Biochemist: The target is the acid stress chaperone HdeA from Mycobacteriaceae, or possibly one domain of it: MKRLAVAVAASTMVLISGCSGASNDGGDTTCKDFLAMRVNDKDAAVAKMLKRREARNASTGDVDDKRTLLIGLCQPDDKQGTKISDLA

The starting design is a 93-residue minibinder: NEFKKILRKNNLKKLKRYFKELKKMIKIMKKTKNPKKREQLKNIIRAFLRALLRFIRWFLKGDAVSKRKKRKYKRSLRRIKRLKKIFKKVAKQ

The predicted pose of the binder on its target:
């Protein structure tokens, strides 16, 4: 109780929260994680993936279209562990 | 020019994959009995078709696209429009 309370107060959850802005895996995002994301986080992952590919910022329309395609491509059960960069 | 050929080749490969997956999604929708899941999948397919058609039209506008490549993209466009008609028919059922 005493030592465990201190370990909980070390706030691993706070460290996770502090990493939320840095946790964008871009094209390395799995379909499972991608489908669970909010739309804004989906778009951020797609934008990072496309920027790495083209060395420039993708347009909002290109990001929107790629997100839409990936939502469909990630639907099969056998794709849940697949990286989005491998699908789109 | 070799760089541009590599980029266009990769996009054709992606287009073939997208067409294959679209066919799979339509088949899954046909077999989906749960009305809520069927409606969700129907909406996903509808959005996918719209994005896919924009993807193809973008390549048809490319100045560096050869006459031979434009024929391949136009053929793919016709095939996807045919799948769209099939999807609309199945979605009514």
């Amino acid at each position: 109780m005493k030592r465990l309370a201190v370990a909980v107060a070390a706030s691993t959850m706070v460290l996770i929260s502090g990493c939320s802005g840095a946790s964008n895996d871009g094209g390395d995002t799995t379909c499972k994680d991608f489908l669970a994301m909010r739309v804004n986080d989906k778009d951020a992952a797609v934008a990072k993936m496309l920027k790495r590919r083209e060395a420039r910022n993708a347009s909002t329309g290109d990001v929107d279209d790629k997100r839409t395609l990936l939502i469909g491509l990630c639907q099969p059960d056998d794709k849940q562990g697949t990286k989005i960069s491998d699908l789109a | 020019n070799e760089f541009k050929k590599i980029l266009r080749k990769n996009n054709l490969k992606k287009l073939k994959r997208y067409f294959k997956e679209l066919k799979k999604m339509i088949k899954i929708m046909k077999k989906t009995k749960n009305p809520k899941k069927r409606e969700q999948l129907k909406n996903i397919i509808r959005a996918f078709l719209r994005a896919l058609l924009r993807f193809i039209r973008w390549f048809l506008k490319g100045d560096a696209v050869s006459k031979r490549k434009k024929r391949k993209y136009k053929r793919s466009l016709r095939r996807i429009k045919r799948l769209k008609k099939i999807f609309k028919k199945v979605a009514k059922q």

Where do they meet?

Structural biologist: The binder's first two helices cover a mostly helical site. Target L69, I71 and L73 offer hydrophobic surface, D65 and K66 supply charges, and L87 and A88 end the chain. All structures here are modelled, and all binding effects are predicted from them rather than measured.

Biochemist: Binder I44 rests against target I71 and Q75, and binder F48 against target L69 and L73. Which way does affinity move with I44->V/F48->S?

Structural biologist: Sharply downward, in the prediction. No reliable pose emerges. Both side chains shrink, so lost hydrophobic packing is a plausible cause, though neither substitution is isolated.

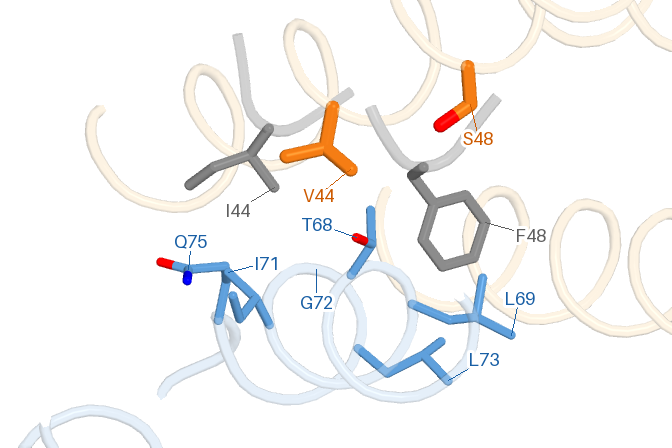
Binder I44->V/F48->S near target L69, I71, L73 and Q75, with old side chains gray, new ones orange and target residues blue. Only one of the repeated predictions is pictured each time, with dashes for its possible hydrogen bonds; the text follows the consensus of the predictions, so the two can differ.

Biochemist: Binder R17 contacts target L87 and hydrogen-bonds to its backbone, while binder L52 grazes target L69. True or false: R17->Y/L52->M would cost some binding.

Structural biologist: True, much of the predicted binding is lost. The binder cannot be placed with confidence, leaving no contacts to show which substitution matters.

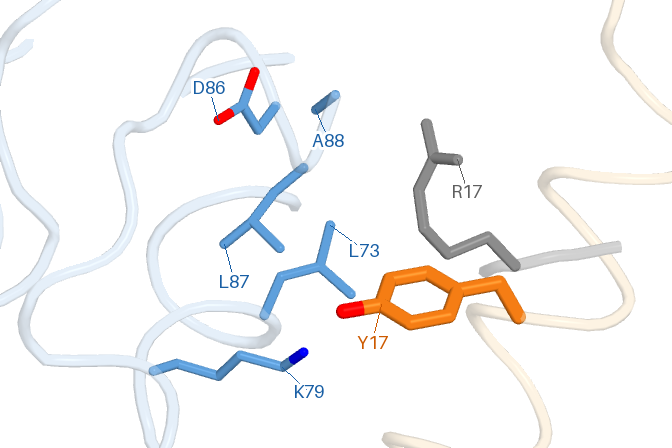
Binder R17->Y near target D86, L87 and A88.

Biochemist: Binder R54 forms a salt bridge with target D65. Could R17->V/R54->Y, which also changes the arginine beside target L87, boost affinity?

Structural biologist: No, predicted binding falls steeply, with no dependable pose. Valine's side chain cannot donate a hydrogen bond and tyrosine cannot keep the salt bridge, so either loss might contribute.

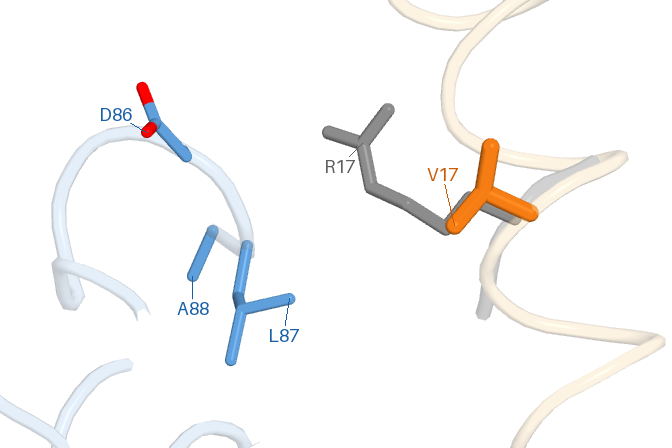
Binder R17->V, laid onto the earlier design's pose, near target D86, L87 and A88.

Biochemist: Binder F55, in the second helix, only brushes target K66. Where does F55->Q take affinity?

Structural biologist: Upward, by prediction, making this the best design so far. Q55 lightly touches target K66 and L69. A polar amide probably suits the lysine's surroundings better than an underused aromatic ring.

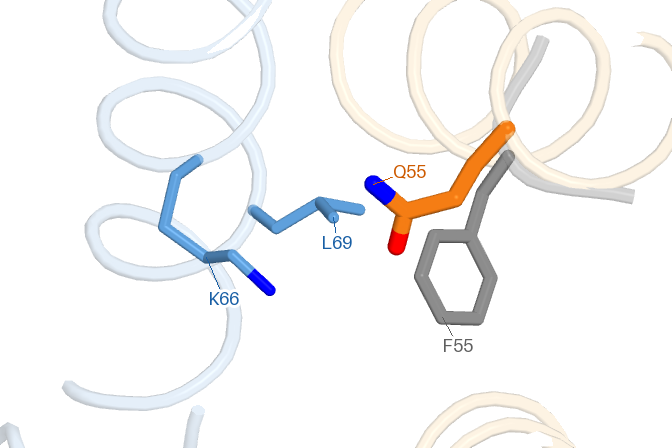
Binder F55->Q near target K66 and L69.

Biochemist: Binder K70, in the third helix, has no lasting target contact. True or false: K70->V would weaken binding.

Structural biologist: False; predicted binding improves, and the substitution is kept. V70 also stays off the target. Binder R17 regains its packing against target L87, but the contacts don't clearly explain the improvement.

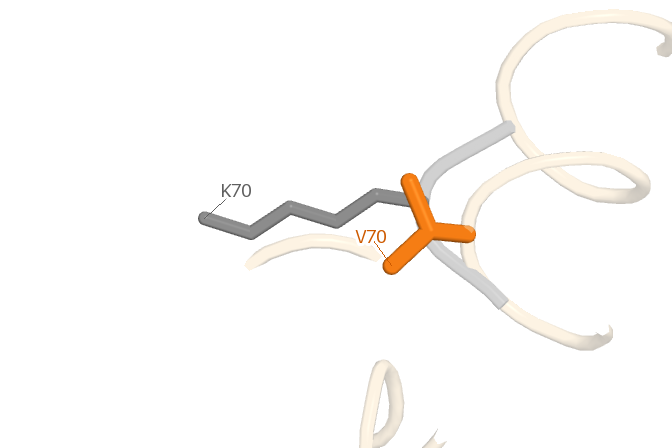
Binder K70->V, with no target residue close enough to draw.

Biochemist: Binder K14 sits near target R53 and K66, and binder W58 makes no consistent contact. Could K14->Q/W58->K strengthen binding?

Structural biologist: Yes, it is predicted to, and both carry forward. Q14 hydrogen-bonds to target L87's backbone and touches A88, K58 forms a salt bridge with target D62, and binder Y18 recovers a hydrogen bond to target K66. Relieving repulsion and adding a charge pair may both help, but their shares are unknown.

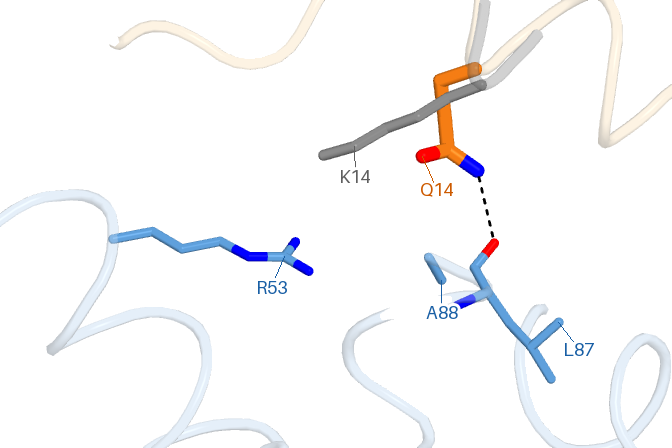
Binder K14->Q near target R53, L87 and A88.

Biochemist: Besides that bond to target K66, binder Y18 lies against target L69, L73 and A88. Which direction does affinity move with Y18->E?

Structural biologist: Nowhere much in the prediction, so Y18 stays. E18 lacks the hydrogen bond but still contacts target L69 and L73, which may be enough. Binder R17 also regains its bond to target L87's backbone.

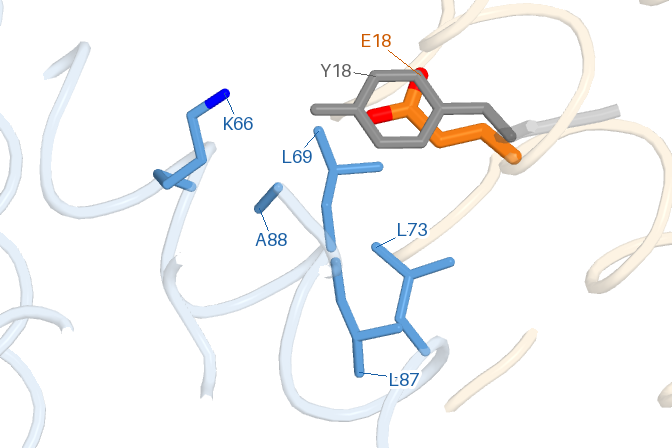
Binder Y18->E near target K66, L69, L73 and A88.

Biochemist: Binder A47 skims target T68, while binder F48 now covers target L69, G72 and L73. True or false: A47->G/F48->Q would cost binding.

Structural biologist: True, the predicted loss is large, and no trustworthy pose remains. Glycine may loosen the helix, and glutamine may cover that nonpolar patch poorly; the two effects can't be separated.

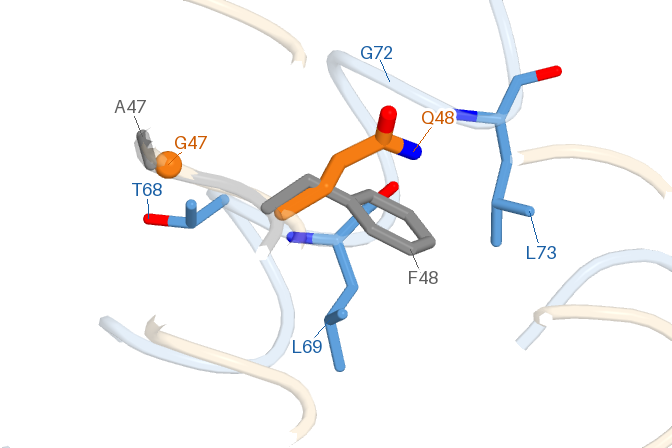
Binder A47->G/F48->Q, laid onto the earlier design's pose, near target T68, L69, G72 and L73.

Biochemist: Back to binder Y18, against target K66, L69, L73 and A88. Could Y18->M raise affinity?

Structural biologist: No, it is expected to reduce binding. M18 retains only target L69, and binder Q14 loses its hold on target L87 and A88. Since glutamate is tolerated without the hydrogen bond, losing target L73 or those neighboring contacts is the likelier cause.

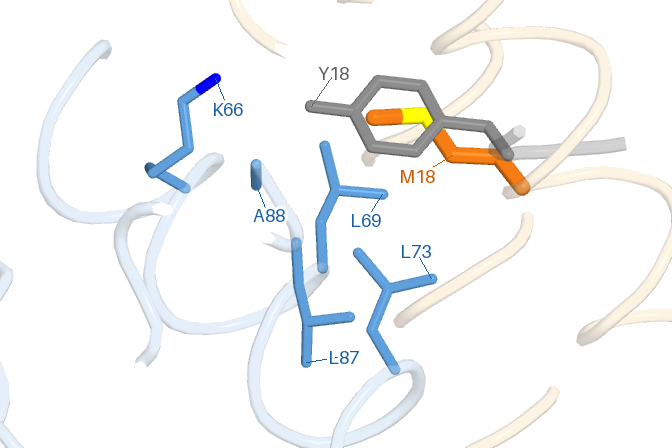
Binder Y18->M near target K66, L69, L73 and A88.

Biochemist: Binder L7, in the first helix, has no stable target contact, and binder I44 meets target I71 and Q75. How does affinity respond to L7->K/I44->F?

Structural biologist: It rises in the prediction, giving a new best design so far. K7 stays off the interface, while F44 reaches target L4, T68, I71 and G72. Binder E21 gains target G72 and P76, although binder Q14 and Y18 lose hydrogen bonds. The ring plausibly fills space over the target's glycine, but K7 may contribute too.

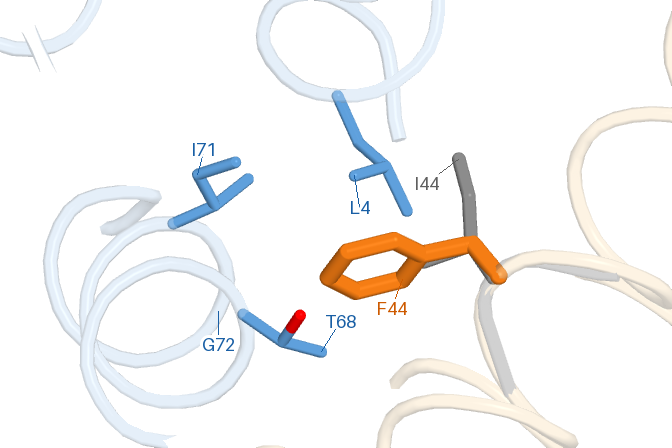
Binder I44->F near target L4, T68, I71 and G72, with the earlier binder laid onto the variant's pose.

Biochemist: With binder F44 on that patch and binder R17 bonded to target L87, true or false: R17->Y/F44->N would weaken binding.

Structural biologist: True, computed binding drops greatly. The pose shifts, and N44 only grazes target I71 and Q75. Y17 preserves both the packing and the backbone bond at target L87, which points to the missing ring at binder position 44 without proving it responsible.

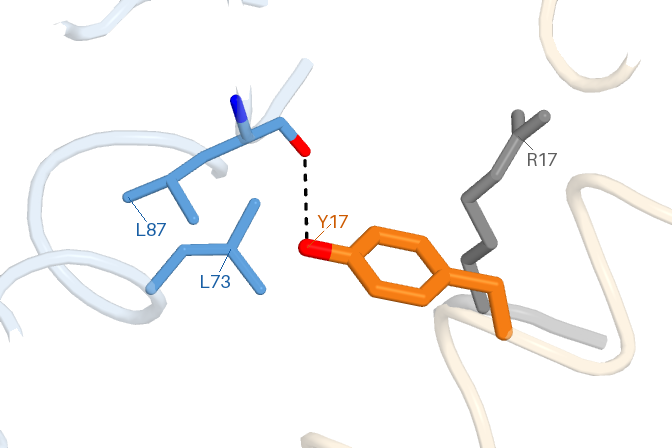
Binder R17->Y near target L73 and L87, with the earlier binder laid onto the variant's pose.

Biochemist: Binder Q14 leans on target A88. Could Q14->A boost binding?

Structural biologist: No, predicted binding stays about level, and Q14 remains. A14 brushes target L87, while binder Y18 picks up target A88. The amide appears dispensable; avoiding positive charge here may matter more.

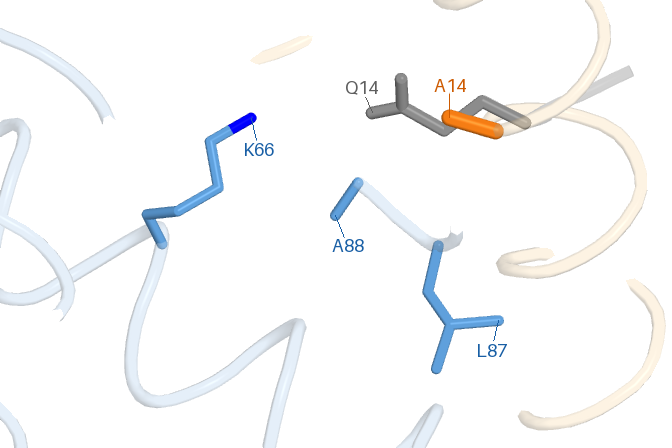
Binder Q14->A near target K66, L87 and A88.

Biochemist: Binder F44 contacts target L4, T68, I71 and G72, and binder R54 pairs with target D65. Which way does affinity go with F44->W/R54->E?

Structural biologist: Far downward, as modelled. In a shifted pose, W44 keeps only target I71, and E54 hardly reaches target D65, which now pairs with binder K58. Tryptophan may be too bulky, and glutamate probably repels the aspartate.

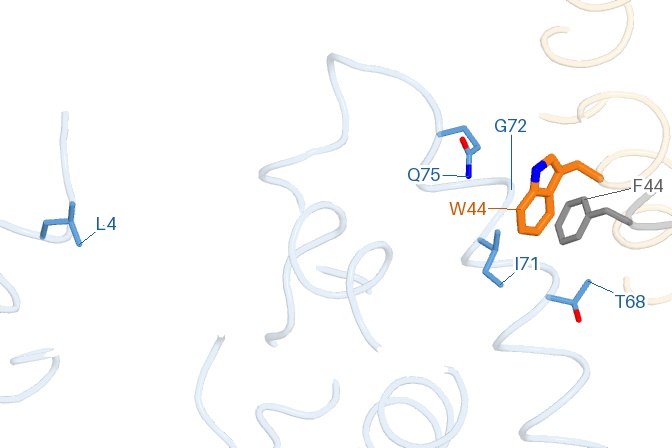
Binder F44->W near target L4, T68, I71 and G72.

Biochemist: Binder F3, early in the first helix, makes no persistent target contact. True or false: F3->A would cost binding.

Structural biologist: False; predicted binding is retained, though the substitution isn't adopted. A3 likewise stays clear of the target, which probably explains the tolerance. Binder R17 adds a bond to target D86's backbone without evident benefit.

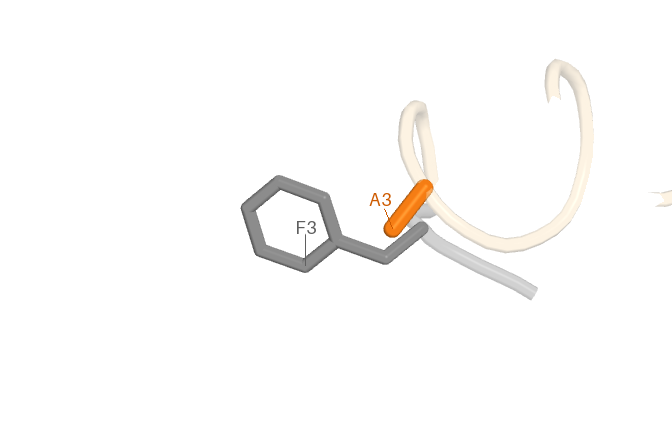
Binder F3->A, with no target residue close enough to draw.

Biochemist: Binder Q55 now hydrogen-bonds to target K66 and touches L69, while binder F44 occupies its patch around target G72. Could F44->W/Q55->M improve affinity?

Structural biologist: No, predicted binding is much weaker. The binder shifts, W44 rests on target Q75, and M55 only skims target K66 and L69. Tryptophan again seems a poor fit, but the lost amide bond could matter as well.

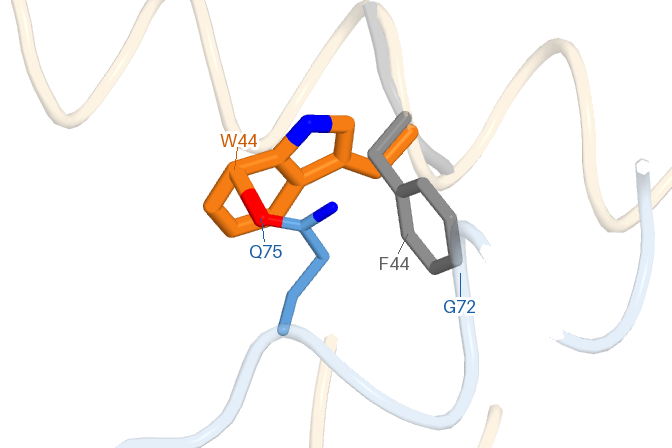
Binder F44->W near target G72 and Q75, with the earlier binder laid onto the variant's pose.

Biochemist: Binder K58 has its salt bridge to target D62. Where does affinity move with K58->R?

Structural biologist: It is predicted to stay roughly put, so K58 remains. R58 bridges both target D62 and D65, but binder Q55 loses its bond to target K66, and binder E21 leaves target G72. The gains and losses may cancel.

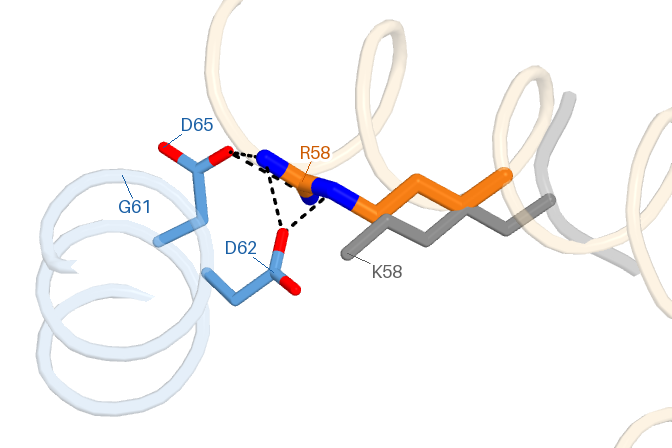
Binder K58->R near target G61, D62 and D65.

Biochemist: Binder L41, in the second helix, touches target M1. True or false: L41->F would reduce binding.

Structural biologist: False; modelled binding is about the same, and L41 stays. F41 contacts target L4 and A5 instead, apparently trading one hydrophobic contact for a comparable one.

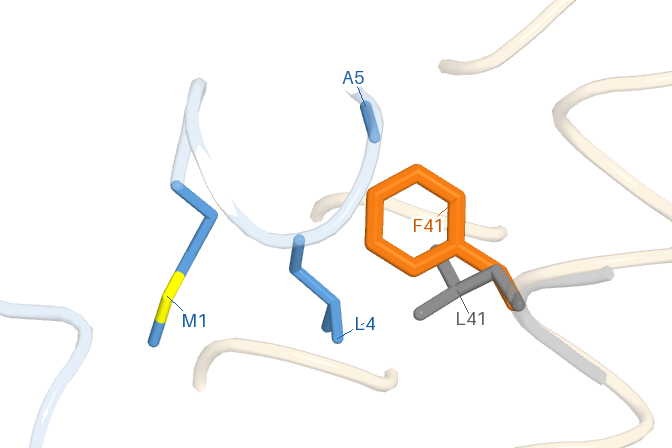
Binder L41->F near target M1, L4 and A5.

Biochemist: Which design is best overall?

Structural biologist: The one carrying L7->K/K14->Q/I44->F/F55->Q/W58->K/K70->V, which has a confidently modelled interface and far better predicted binding than the start: NEFKKIKRKNNLKQLKRYFKELKKMIKIMKKTKNPKKREQLKNFIRAFLRALLRQIRKFLKGDAVSKRKVRKYKRSLRRIKRLKKIFKKVAKQ

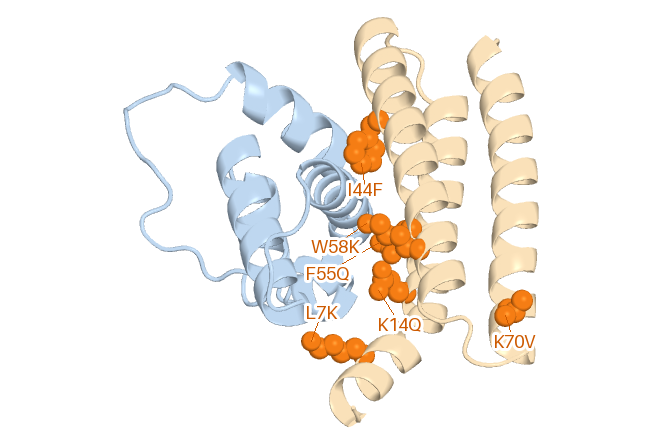
The final complex, with the target pale blue, the binder pale orange and side chains that differ from the start as orange spheres.

Biochemist: What does this target want from a binder?

Structural biologist: The predictions favor a hydrophobic center on the binder's second helix. Phenylalanines at 44 and 48, with the small A51, cover target T68, L69, I71 and G72. Beside them, they favor matched polar partners: binder R54 for target D65, lysine or arginine at 58 for target D62, and glutamine at 55 for target K66.

On the first helix, binder R17 holds target L87's backbone, and binder E21 lies against target G72, L73 and P76. Binder position 18 does better with tyrosine or glutamate, which reach both target L69 and L73, than with methionine. Position 14 accepts neutral glutamine or alanine.

The predictions argue against smaller or polar residues at binder 44 and 48, tryptophan at 44, giving up the positive charge at 54, and probably a positive charge at 14. Those warnings all come from paired substitutions, so each remains an inference.